# Editing a helical minibinder against a fungal adrenodoxin homolog

The binder covers a surface made of acidic helical stretches and neighbouring loops, where small nonpolar side chains lie among charged ones. That surface belongs to a mitochondrial adrenodoxin homolog from Agaricomycetes, and the binder meets it with two helices, 63 residues in all.

Target sequence: MAPCTTASSSSCIRSIHSTAVPRHGSITRPKPGTGIKLHFKDSKGAPIKTVEVNEGDDILSIAHEHDIDLEGACEGSVACSTCHVILSQEHYDLLPEPEDDENDMLDMAFGLTDTSRLGCQVKITRELNGMTATLPSATRNMFVDGKKSTHH

Starting binder: DRKERFRRRMYYHFNYLYQIYYERIYNAYRRGASREELRELRYRYERILEKARERIEKALEKL

Predicted complex (target, then binder):
Amino acid sequence: MAPCTTASSSSCIRSIHSTAVPRHGSITRPKPGTGIKLHFKDSKGAPIKTVEVNEGDDILSIAHEHDIDLEGACEGSVACSTCHVILSQEHYDLLPEPEDDENDMLDMAFGLTDTSRLGCQVKITRELNGMTATLPSATRNMFVDGKKSTHH
Amino acid sequence: DRKERFRRRMYYHFNYLYQIYYERIYNAYRRGASREELRELRYRYERILEKARERIEKALEKL
Repeated sequence: MAPCTTASSSSCIRSIHSTAVPRHGSITRPKPGTGIKLHFKDSKGAPIKTVEVNEGDDILSIAHEHDIDLEGACEGSVACSTCHVILSQEHYDLLPEPEDDENDMLDMAFGLTDTSRLGCQVKITRELNGMTATLPSATRNMFVDGKKSTHH
Repeated sequence: DRKERFRRRMYYHFNYLYQIYYERIYNAYRRGASREELRELRYRYERILEKARERIEKALEKL
């Protein structure tokens, strides 16, 4: 079937099969011990996973490759805020300034912070080794119904 | 069918973005924003949403 012909994977096991999230670009994993470390935390600050990634990988593609629940509804087209991540301050300061389109979409994100970025727009460099990317609350449930008291 | 799922997902997402837009205009009104401020805010958000829609259309062409 067509789903098994992804360019970067030899496995037909869909890493996000049970979550049904969209996919943004396929990537490969570095050999263990040779990659750049990236730490994912949930919205409560609890560790989800530490992964090794290649320079040039973006956070959204990384999350999808590693079965981390980051939505990315627009698949990196900068037309949504569902790949919103909150970065550690020191590493956020190393990134180039977000472009206007990214800032516009971030303006509409739930739980926006001073170190928020769209994950699809953050490409990993060696200087970002050890960065933490914190997932905000799920936008589909809390943000969509953020004005509600018993919405769901 | 991937195209259709993407289009449907983005349809719901845009409905949500319009809810945010209306809430922000209303909140600005309640805080005493002038007519000119409200007009500028509406224009800003409408441009943002239109540009995002254009990006979605381009993404659909690539699927």

Every structure and binding outcome here is computed, and none comes from an experiment. Each mutant is compared with the parent sequence, the best design up to that point. Edits are always in the binder, and target residues are marked as such.

## 1. H13E

H13E makes a better predicted binder and enters the parent sequence. On helix 1, histidine rests against target C80, whereas glutamate touches target A73 and forms a salt bridge with target R140. That charge pair plausibly outweighs repulsion from nearby target E71. Binder Y16 also gains contacts with target R140 and N141.

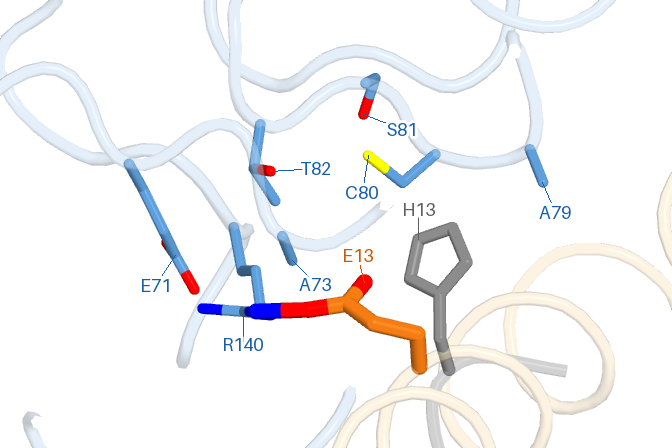
H13E near target E71, A73, C80 and R140, with the old side chain gray, the new one orange and target residues blue. In every panel, a dashed line is a polar contact in that particular model; the discussion ignores those that don't recur across predictions.

## 2. R24L and I48Q

The predicted effect of R24L with I48Q is strongly negative. In the parent sequence, R24 forms a salt bridge and a backbone hydrogen bond with target D107, while I48 on helix 2 lies against target D104. The mutant cannot be placed reliably, and either edit could be responsible.

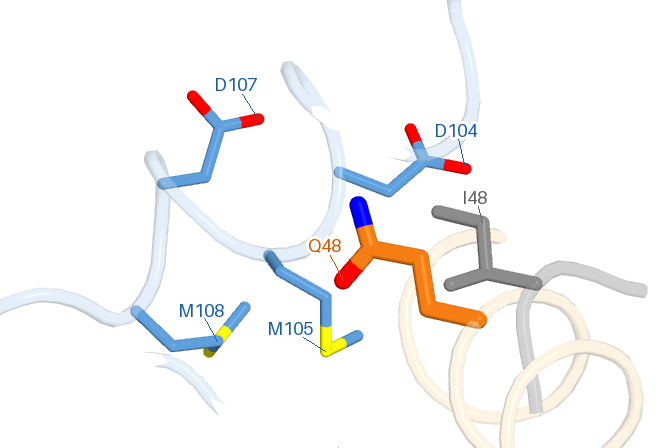
I48Q beside target D104, M105, D107 and M108.

## 3. Y12E, E23M, K51S and A52F

Together, Y12E, E23M, K51S and A52F give a far poorer predicted binder. The original residues contact target R140, H151, D101 and A79, respectively. Phenylalanine may be too bulky where A52 sits, but with four edits and no dependable model of the complex, that is conjecture.

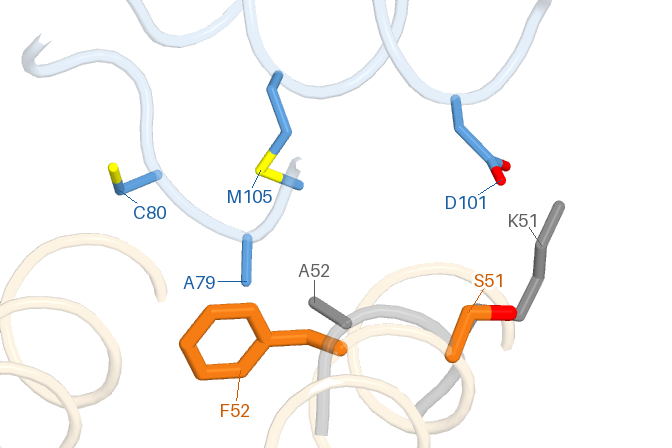
K51S and A52F overlaid on the earlier pose, near target A79, D101 and M105.

## 4. F6Y

F6Y leaves the score about level, so the parent sequence stays. Both rings lie against target C74 and E75. The tyrosine adds hydrogen bonds to target S77 and the C74 backbone, which may only repay the cost of taking its hydroxyl out of water.

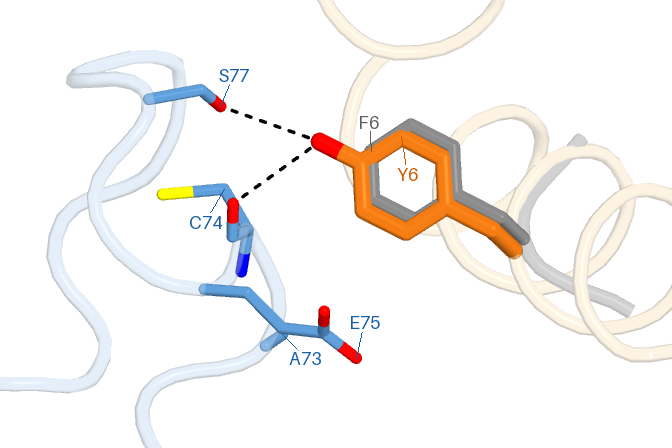
F6Y by target C74, E75 and S77, with the old binder overlaid on the new pose.

## 5. I20T

The I20T mutant is inferior by the score. Both side chains touch target M108 from helix 1, but threonine is smaller and more polar, so it may be a less suitable partner for methionine in this setting.

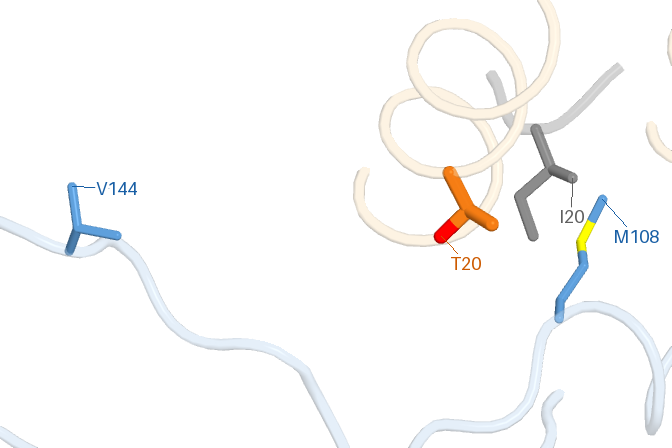
I20T next to target M108 and V144.

## 6. F6Y, Q19N, E23L and R44N

Combining F6Y, Q19N, E23L and R44N has a large negative predicted effect, and the binder's placement becomes uncertain. Q19 only grazes the target, but E23 hydrogen-bonds to target H151 and R44 pairs with target D104. Since F6Y alone is neutral, the loss of those polar links is a reasonable suspect.

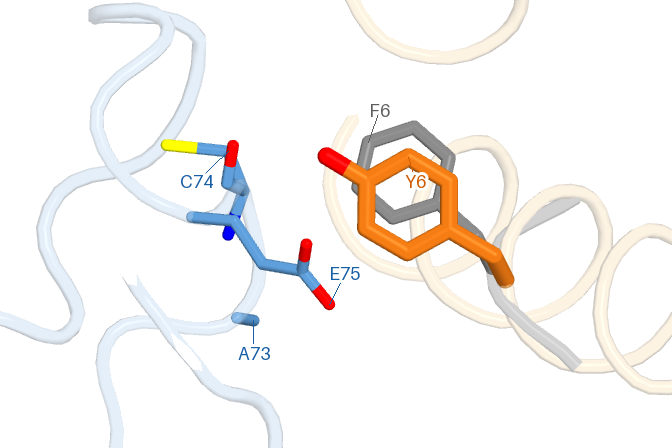
F6Y overlaid on the earlier pose, near target A73, C74 and E75.

## 7. F6L and Q19R

With F6L and Q19R, the design is a much poorer predicted binder. Leucine keeps the ring's contact with target E75 but not C74, and R19 finds no lasting partner. The binder shifts, and its R9 loses both the salt bridge to target E75 and the hydrogen bond to the target A73 backbone. The ring may help seat this end of helix 1, though neither edit is isolated.

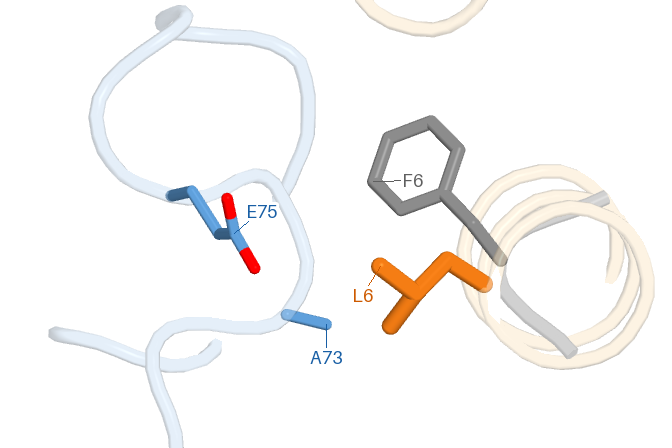
F6L near target A73 and E75, with the old binder overlaid on the new pose.

## 8. F14I and Y21M

F14I with Y21M is superior by the score, and both edits join the parent sequence. Neither helix 1 position touches the target consistently, before or after, so the contacts do not explain the gain. Altered packing within the binder is one possibility.

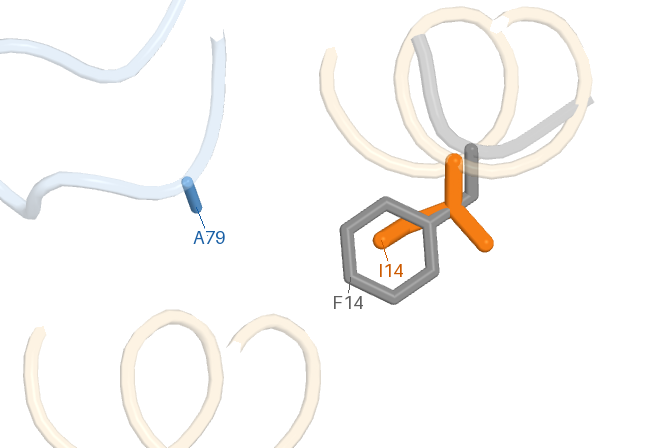
F14I with target A79.

## 9. F6Y and Q19D

The predicted effect of F6Y plus Q19D is roughly neutral, and neither is kept. Y6 again makes its two extra hydrogen bonds, while aspartate rests on target V144 as glutamine does.

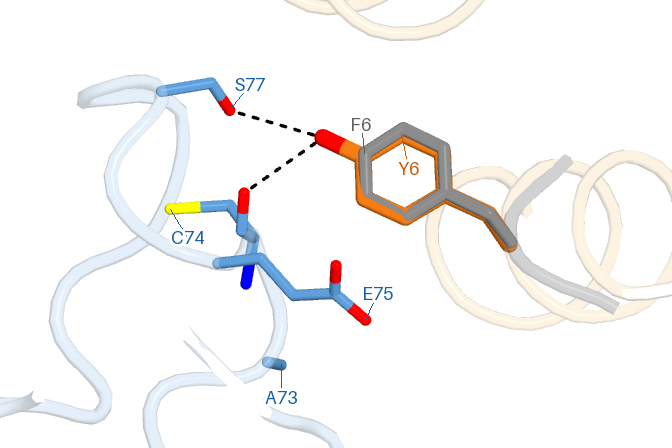
F6Y among target A73, C74, E75 and S77.

## 10. E13S and R55H

E13S and R55H yield a mutant that is far inferior by the score. Serine gives up the salt bridge to target R140. On helix 2, histidine hydrogen-bonds to target D101 but loses arginine's salt bridge there and its bonds to the target S77 and V78 backbone. Both long, charged side chains may matter.

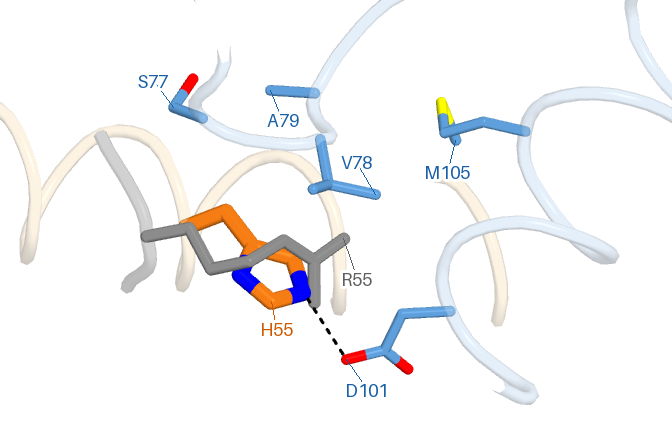
R55H near target S77, V78 and D101.

## 11. Q19D

Q19D alone scores much like the parent sequence, which is retained. The shorter aspartate only brushes target V144, suggesting that glutamine's contact there contributes little.

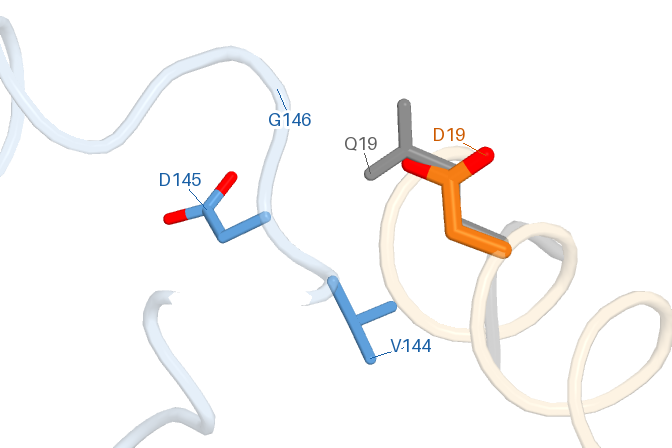
Q19D beside target V144, D145 and G146.

## 12. E13H and I56T

Pairing E13H with I56T produces a far poorer predicted binder. Restoring histidine removes the salt bridge to target R140, and threonine scarcely reaches target A79, which isoleucine packs against. The result agrees with the first mutant, although I56T may add to the loss.

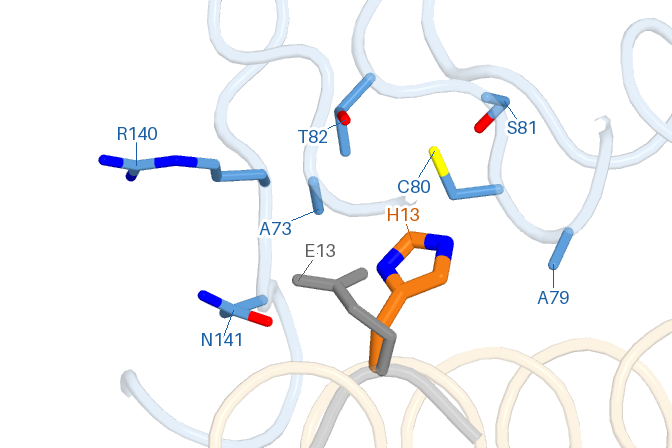
E13H near target A73, T82, R140 and N141.

## 13. F6Y, Q19D, L49I and K51G

For F6Y, Q19D, L49I and K51G, the predicted effect is positive, and all four are carried forward. Y6 makes its familiar hydrogen bonds, and D19 touches target V144 and S149. Position 49 has no regular target contact, and G51 gives up lysine's salt bridge to target D101. Elsewhere, binder R44 pairs with target D107 and binder A52 meets target M105.

Because F6Y with Q19D is neutral, the gain probably involves the helix 2 edits, perhaps through a small adjustment in how that helix sits.

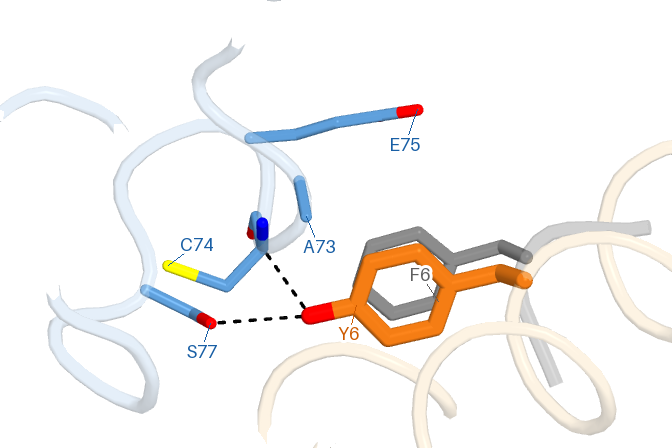
F6Y alongside target C74, E75 and S77.

## 14. R24F

R24F makes about as good a predicted binder as the parent sequence and is not adopted. The hydrogen bond to the target D107 backbone disappears, and the ring only skims target D107 and M108. Binder I49 now touches target M108, which may compensate. Arginine appears dispensable here.

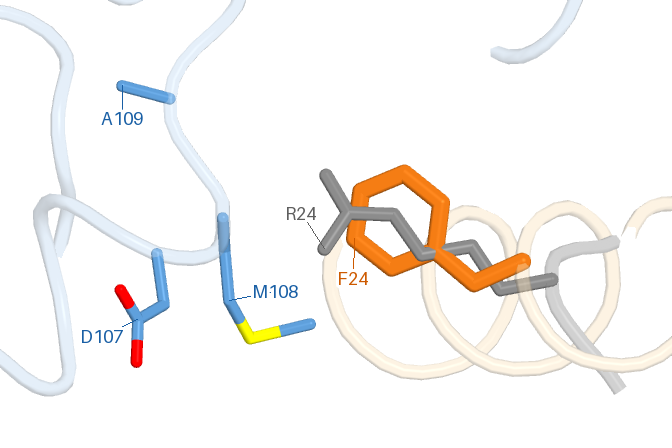
R24F by target D107, M108 and A109.

## 15. R9H, L17F, I48E and A52I

The mutant carrying R9H, L17F, I48E and A52I is far inferior by the score, with no trustworthy bound arrangement. In the parent sequence, R9 pairs with target E75, L17 and I48 touch target M108, and A52 sits against target A79 and M105. Crowding, a lost charge pair or a new acid beside target D104 could each contribute.

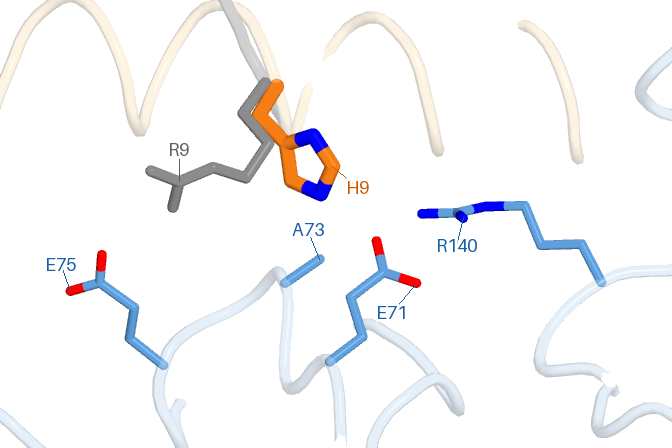
R9H overlaid on the earlier pose, near target E71, A73 and E75.

## 16. D1S and I20T

D1S with I20T has a strongly negative predicted effect. D1, in the terminal loop, makes no consistent target contact, while I20 rests on target M108. The earlier I20T result points toward threonine, but this mutant has no reliable pose to explain the larger drop.

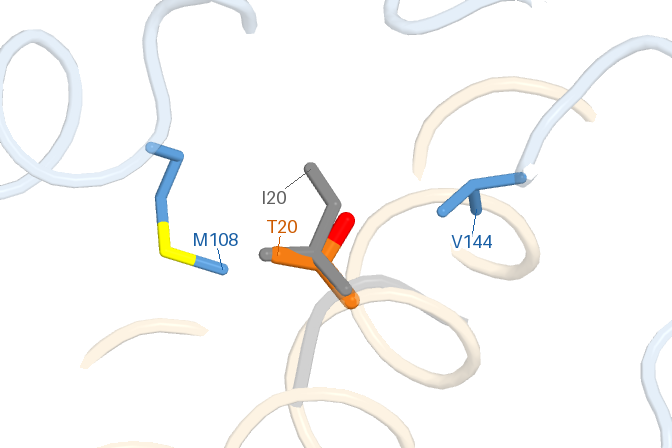
I20T overlaid on the earlier pose, beside target M108 and V144.

## 17. Y6F, R9K, Y16F and I20T

Y6F, R9K, Y16F and I20T together are about even by the score, leaving the parent sequence in place. F6 loses tyrosine's hydrogen bonds, and F16 retains only the contact with target R140. Lysine reproduces arginine's links to target A73 and E75, and T20 still touches target M108. Binder R24 gains backbone hydrogen bonds to target M108 and A109, possibly offsetting the losses. The cost of I20T seems to depend on context.

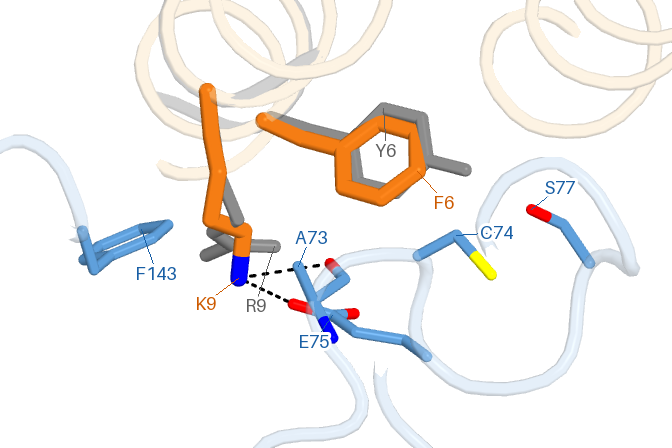
Y6F and R9K near target A73, C74, E75 and S77, with the old binder overlaid on the new pose.

## 18. I20T and I56V

I20T combined with I56V gives a much poorer predicted binder that cannot be positioned with confidence. The parent's isoleucines contact target M108 and A79, respectively. Trimming both may weaken nonpolar packing on the two helices at once.

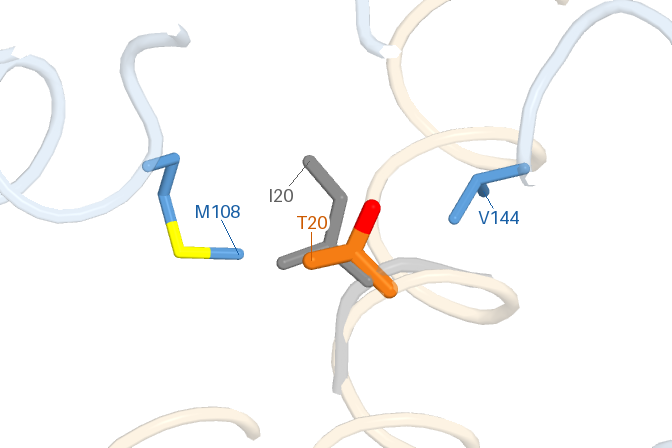
I20T overlaid on the earlier pose, with target M108 and V144.

## What this target wants from a binder

The best design is mutant 13, which carries F6Y, H13E, F14I, Q19D, Y21M, L49I and K51G. It is a far better predicted binder than the start, and its interface is modelled with confidence.

Final binder: DRKERYRRRMYYEINYLYDIMYERIYNAYRRGASREELRELRYRYERIIEGARERIEKALEKL

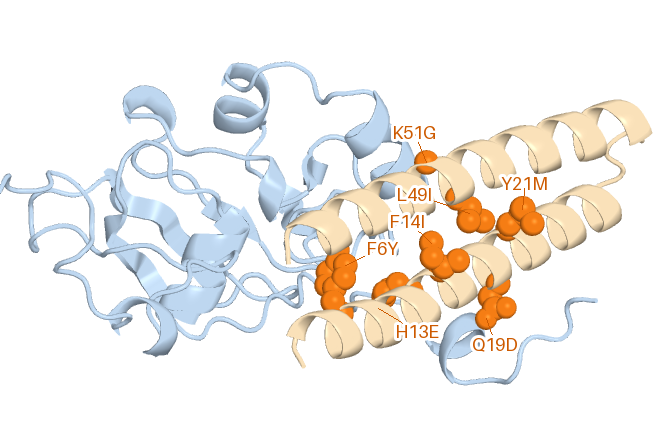
The final complex, with the target pale blue, the binder pale orange and side chains that differ from the start as orange spheres.

On helix 1, the predictions favor glutamate at binder position 13 facing target R140, the only gain traced to a single edit. They also favor an aromatic ring at 6 against target C74 and E75, with or without a hydroxyl, and a positive side chain at 9 for target E75. Binder Y12 and Y16 flank the glutamate and also pack against target R140.

Binder L17, I20, Y45 and I48 gather around target M108, while A52 and I56 cover target A79. The predictions favor keeping these nonpolar, with a small residue at 52. Along helix 2, binder R44, R47 and R55 match target D107, D104 and D101. Much of this rests on modelled contacts and combined edits, so the individual contributions remain uncertain.

Binder position 19 accepts aspartate and 24 accepts phenylalanine, and the salt bridge from 51 is not required. The changes to avoid, by these predictions, are removing the acid at 13, shrinking the isoleucines at 20 and 56, adding bulk at 52, and stripping several polar contacts at once.